# Fitting a minibinder to an Mss4-like protein

The target, an Mss4-like protein: MPIKSYSDLGGKWPTGIVRCPFDSCNTRIIALTPQLASTEVLLENAPSMAAQGKSFLQVNDVWDFDNVGVSRTAPDLEKSEAVGQLSKVERLLICGECDKGPIGFAGYVNAQDSDVKNLRYYLSCDTVKYDV

The starting binder, 94 residues long: NPVNYLLAAYRILNGLFQKLFKGSKDPEMKLDAFVILTDVRKKLGKMSREQQKEALKLVEDVAKEVEGHPEKVSDPEYKRNFLSKVLKIFAQFN

Computed backbone of the complex, before any changes:
Amino acid sequence: MPIKSYSDLGGKWPTGIVRCPFDSCNTRIIALTPQLASTEVLLENAPSMAAQGKSFLQVNDVWDFDNVGVSRTAPDLEKSEAVGQLSKVERLLICGECDKGPIGFAGYVNAQDSDVKNLRYYLSCDTVKYDV
Amino acid sequence: NPVNYLLAAYRILNGLFQKLFKGSKDPEMKLDAFVILTDVRKKLGKMSREQQKEALKLVEDVAKEVEGHPEKVSDPEYKRNFLSKVLKIFAQFN
């Protein structure tokens, strides 16, 4: 089955594998399940990703990823204001295998930021590819 | 079938990290642990077969220690000490 882009899905979410979009990598990022698909959200103020697009999949636990890297710095994160339900964008996500990205980002839900338990992770729908 | 020391060591480490950090209510520690595990996986891939065999032995020792102290799994200082120990182990391999 050929690897598909977000636009190739045509508004449908099959089950399968979310994969790294970068040349010759194709590593498995996370399982594409109905549960993950149901998290799709439009984030108008999201940081710039490797591909253009405002649609994201929400992952609540970094340990659900099979292979993702997390930036230890927050470069280009001038958007410390709200992004969807996030009060603060803290980190960028990259491919854990090839180190290219950004393929997503992470931030805090609580505007007061006193509760670090509210960290959320988002994958760019338009950036990643789908093996379905 | 040759022994895959990399895969064996990584599977033990991943299990330990899952046990100590997946259920943690400290998102920063969970994230730091995930980053460390990812870095260690990459380092294992760059190590020689003999280095991987030595690393497996050290990781097995750490696993025995953690399994011997199930009451400490939720203790934040124990978790930080565990991360420091893993970093120290892998620092010795360049």

The site on the target is mostly loop. One stretch, D61 to V70, mixes hydrophobic and polar side chains, and another includes the acidic E97 and D99. The target's V116 and K117 lie in a helix, and its L119 in a strand.

Every structure and outcome here is computed, with a prediction rather than an experiment deciding each comparison. Each trial modifies the incumbent, the best design so far. From here on, residues belong to the binder unless marked as the target's.

## Helices 1 and 2 and their connecting loop

Problem 1. Is binding preserved with F21→E in helix 1 and P27→L in helix 2?

Solution. No, predicted binding is reduced. An aromatic ring becomes an acid, and proline becomes a more flexible hydrophobic residue. Neither this variant nor the starting design docks reliably, so contacts cannot explain the loss.

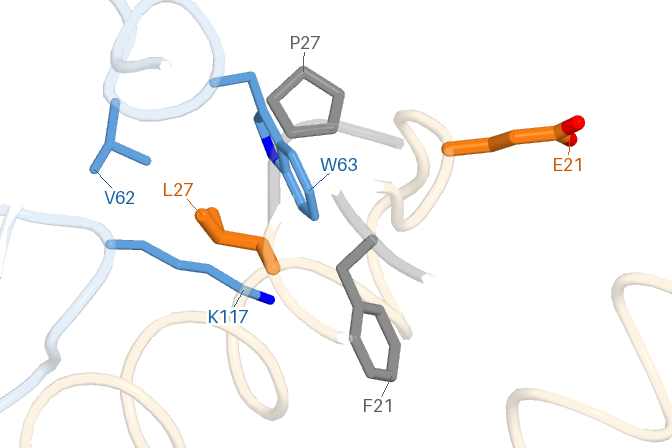
F21→E and P27→L near target V62, W63 and K117, with the old binder laid onto the new pose, old side chains gray, new ones orange and target residues blue. These views use one predicted model apiece and draw its polar contacts as dashes; the text goes by what most predictions agree on, which may be fewer bonds.

Problem 2. What do F34→A and R41→Y, both in helix 2, do to complex formation?

Solution. It is predicted to be disfavoured. The helix loses a ring at one position and gains one in place of a positive charge, with no dependable pose to interpret.

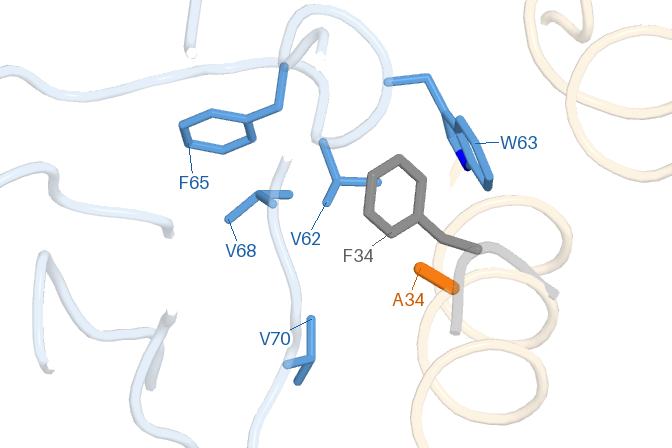
F34→A beside target V62, W63, F65, V68 and V70.

Problem 3. With K25→Y in the loop and R41→S, is binding tightened or loosened?

Solution. Loosened, by the look of the prediction. Both substitutions remove positive charge, but the binder's placement remains uncertain.

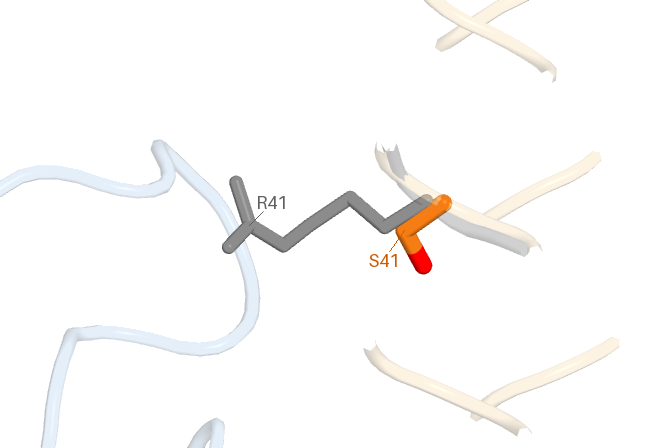
R41→S, with the old binder laid onto the new pose and no target residue close enough to draw.

Problem 4. Can a variant with F21→A and, in helix 2, T38→V out-bind the incumbent?

Solution. No, it is predicted to fall short. It gives up a ring and a hydroxyl group, and no trustworthy contacts show which matters.

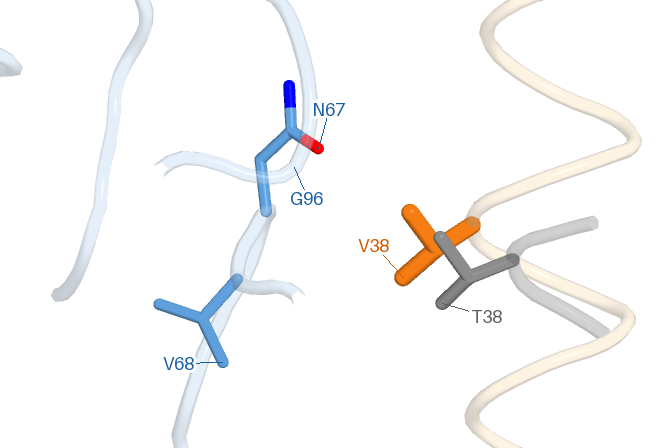
T38→V near target N67, V68 and G96.

Problem 5. Would A33→S and R41→E in helix 2 improve our design?

Solution. No, the computed result is a setback. Serine generally suits helices less than alanine does, and glutamate reverses a charge, but without a settled pose the cause stays open.

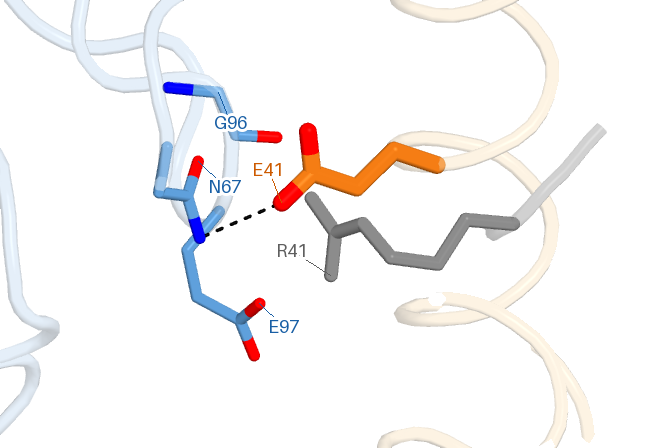
R41→E near target N67, G96 and E97.

Problem 6. Is binding preserved with L31→Q and R41→L?

Solution. No, it is predicted to weaken. Helix 2 becomes more polar at 31 and more hydrophobic at 41, and still finds no definite seat.

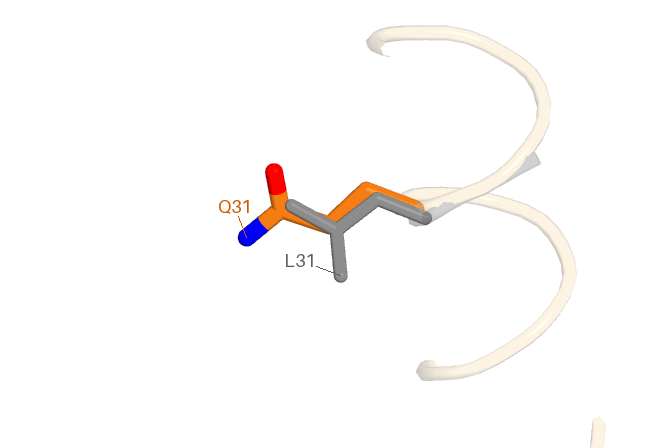
L31→Q, with the old binder laid onto the new pose and no target residue within drawing range.

Problem 7. How do K22→N in the loop and L31→M affect complex formation?

Solution. The prediction disfavours it. The loop loses a charge and position 31 becomes more flexible, but the docking is too uncertain to supply a reason.

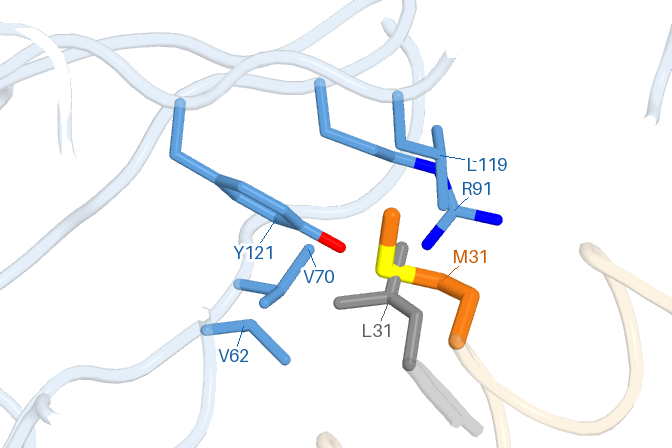
L31→M among target V62, V70, R91, L119 and Y121.

Problem 8. Do K25→Y and, in helix 2, E28→Q tighten or loosen binding?

Solution. Seemingly neither, as modelled. Contacts can now be read: Q28 rests against target V116, while Y25 has no consistent partner. The starting design remains the incumbent.

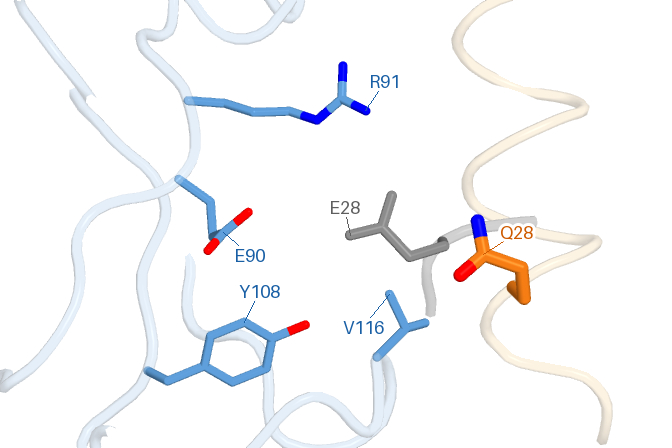
E28→Q near target E90, R91, Y108 and V116.

Problem 9. Can the variant with R41→Q and K42→L out-bind the incumbent?

Solution. No, its predicted binding falls short. Neighbouring positive charges disappear from helix 2, with no reliable pose to show what they might have touched.

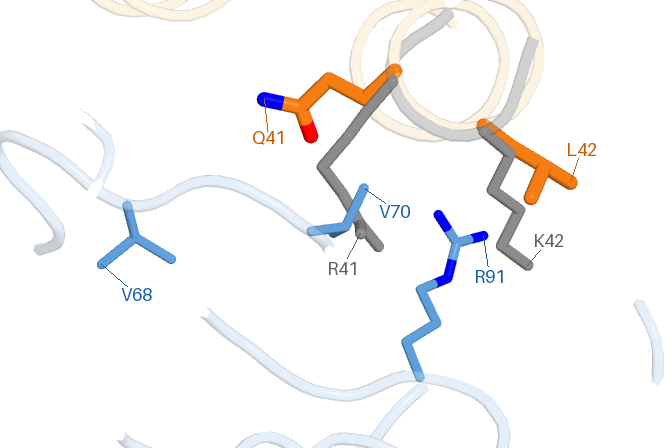
R41→Q and K42→L near target V68, V70 and R91, with the old binder laid onto the new pose.

Problem 10. Would adopting K19→L in helix 1 and P27→D improve our design?

Solution. Yes, a large predicted improvement. The binder now docks in a defined way, with D27 lying against target L119 and hydrogen bonding to its backbone. A carboxylate is a good acceptor for a backbone NH, which may help seat helix 2. L19 makes no lasting target contact, though it could act indirectly. Both substitutions carry forward.

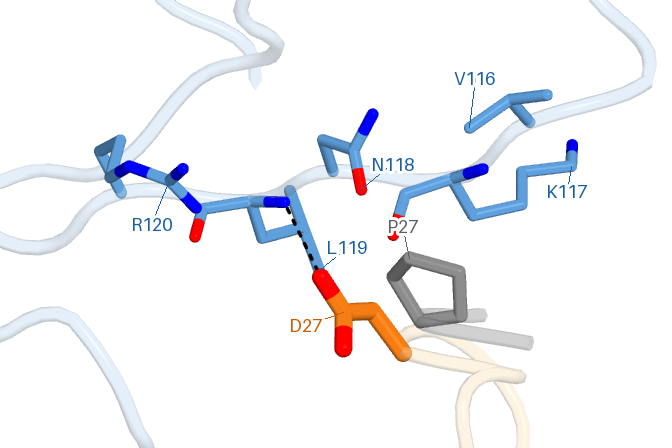
P27→D beside target V116, K117, N118, L119 and R120.

## Around target G96 and W63

Problem 11. Is binding preserved with T38→D and R41→E?

Solution. No, predicted binding is greatly reduced. In the incumbent, T38 sits against target G96, and R41 grazes target D66, N67 and E97. The variant loses its defined pose, plausibly because its new acids face an already acidic surface.

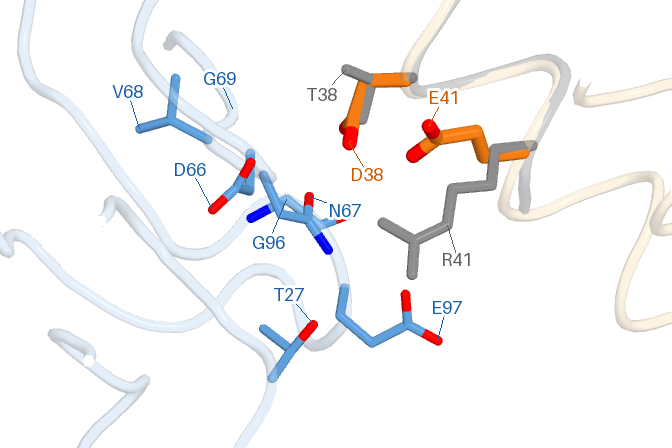
T38→D and R41→E, laid onto the earlier design's pose, near target D66, N67, G96 and E97.

Problem 12. What happens to complex formation with F21→R and, in helix 2, K30→R?

Solution. It is predicted to be strongly disfavoured. F21 and K30 both press on target W63, and K30 forms a salt bridge with target D61. The variant cannot be placed reliably. Putting a charge where a ring meets tryptophan seems the harsher change, but arginine's shape could also matter at 30.

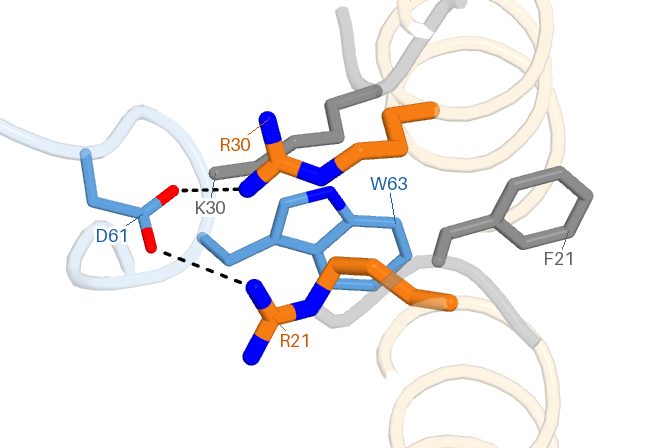
F21→R and K30→R beside target D61 and W63.

Problem 13. With D27→L and F34→A, is binding tightened or loosened?

Solution. Tightened considerably, in the prediction. L27 gives up the hydrogen bond to target L119 and lies against target V116 and K117. Where F34 touches target V62, W63, F65 and V68, the binder's new A34 touches target V62, W63 and V70. The pose shifts and helix 1 gains contacts: L7 meets target E97, while Y10 rests on target G96 and hydrogen bonds to target N67.

Removing the ring may let both helices settle better, although neither substitution is tested alone. Notice that L27 and A34 each appear in an earlier losing pair, so context seems to matter. Both carry forward.

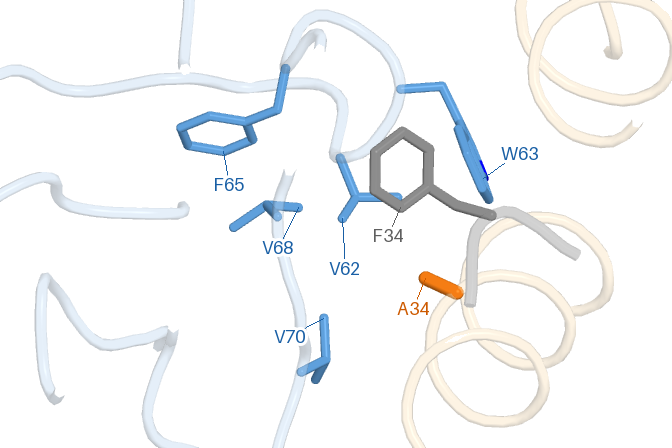
F34→A among target V62, W63, F65, V68 and V70.

Problem 14. Can a variant with Q18→R in helix 1 and L27→P out-bind the incumbent?

Solution. No, it is predicted to tie. Like Q18, R18 touches target W63 and hydrogen bonds to the backbone of target F65, but it trades a backbone hydrogen bond at target D66 for a salt bridge. P27 keeps leucine's partners, target V116 and K117. The exchanges look roughly even, and the incumbent stays.

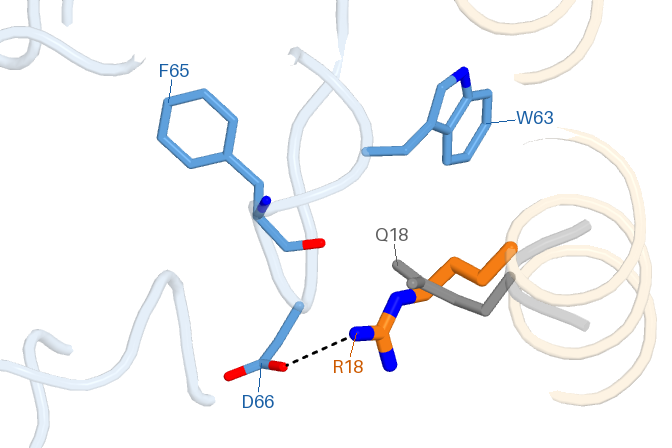
Q18→R beside target W63, F65 and D66.

## Along the face of helix 2

Problem 15. Would R41→M and K42→M improve our design?

Solution. No, a large predicted setback. R41 hydrogen bonds to the backbone of target E97, and K42 forms a salt bridge with target D99. Methionine is long but can supply neither interaction, which may explain why the docking becomes uncertain.

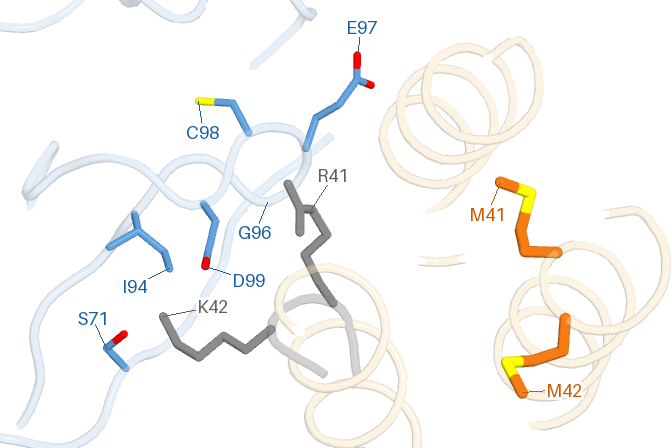
R41→M and K42→M, laid onto the earlier design's pose, near target G96, E97, C98 and D99.

Problem 16. Is binding preserved with Q18→E and A34→K?

Solution. No, modelled binding drops sharply. E18 still touches target W63 but loses the backbone hydrogen bonds to target F65 and D66, probably because glutamate, unlike glutamine or arginine, has no side-chain donor. K34 keeps alanine's partners and adds a hydrogen bond to the backbone of target V68. Meanwhile N14 loses its hydrogen bonds to target D66 and N67, a disturbance either substitution could cause.

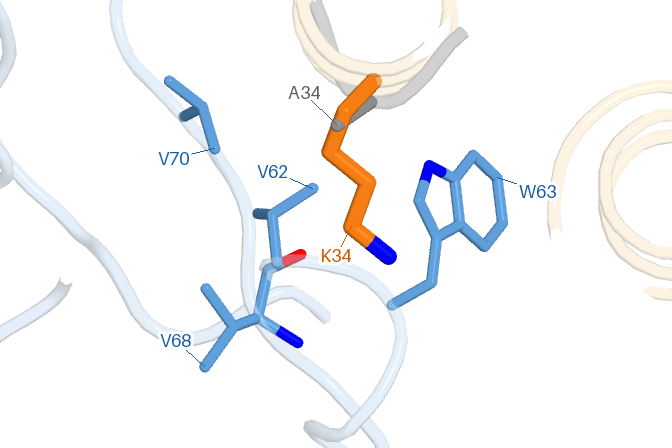
A34→K among target V62, W63, V68 and V70.

Problem 17. What do K30→W and A34→I do to complex formation?

Solution. It is predicted to be heavily disfavoured. Tryptophan cannot reproduce K30's salt bridge to target D61 and may disrupt its packing and backbone hydrogen bond with target W63. Branched isoleucine may fit poorly against target V62, W63 and V70. No dependable pose remains to separate these possibilities.

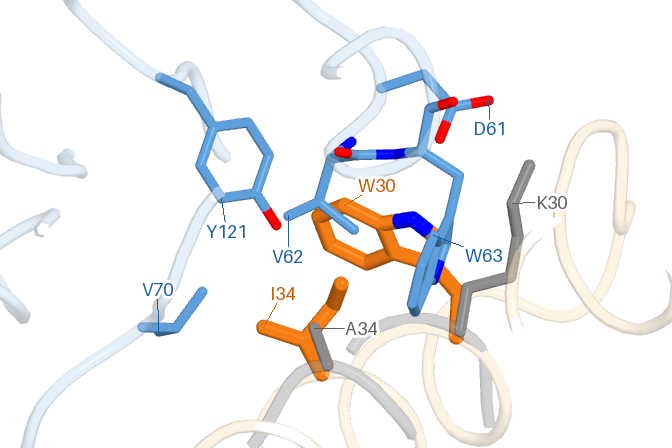
K30→W and A34→I, laid onto the earlier design's pose, near target D61, V62, W63, V70 and Y121.

## The whole interface

The best design comes from trial 13. It differs from the start by K19→L, P27→L and F34→A, and is predicted to bind far better.

Its sequence: NPVNYLLAAYRILNGLFQLLFKGSKDLEMKLDAAVILTDVRKKLGKMSREQQKEALKLVEDVAKEVEGHPEKVSDPEYKRNFLSKVLKIFAQFN

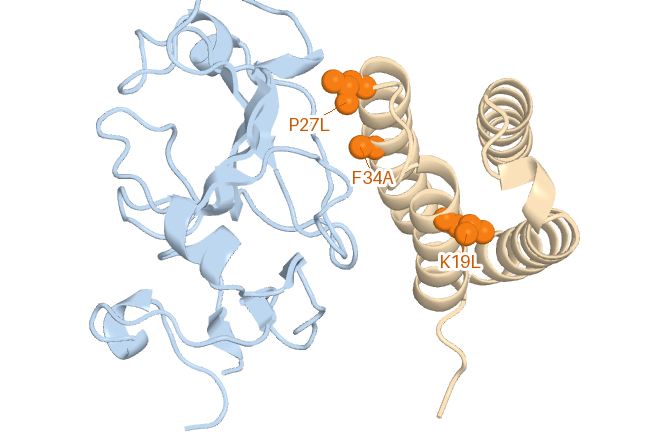
The final complex, with the target pale blue, the binder pale orange and the side chains from K19→L, P27→L and F34→A as orange spheres.

So what does this target want? The predictions favour surrounding target W63 with the rings of F17 and F21 and the long side chains of Q18, K22 and K30. Along helix 2, they favour nonpolar contacts: L27 and L31 near target V116, and A34 and V35 against target V70, with T38 alongside. Proline also appears acceptable at 27.

Around that core, the predictions favour hydrogen bonding from Y10, N14 and glutamine or arginine at 18 to the target's F65–N67 stretch. They also favour positive side chains near the target's acids: K30 for target D61, the pair R11 and R41 for target E97, and K42 for target D99.

They argue against acids at 18, 38 or 41, a charge at 21, neutralising both 41 and 42, and enlarging A34. Because the substitutions come in pairs, each warning about a single position remains an inference.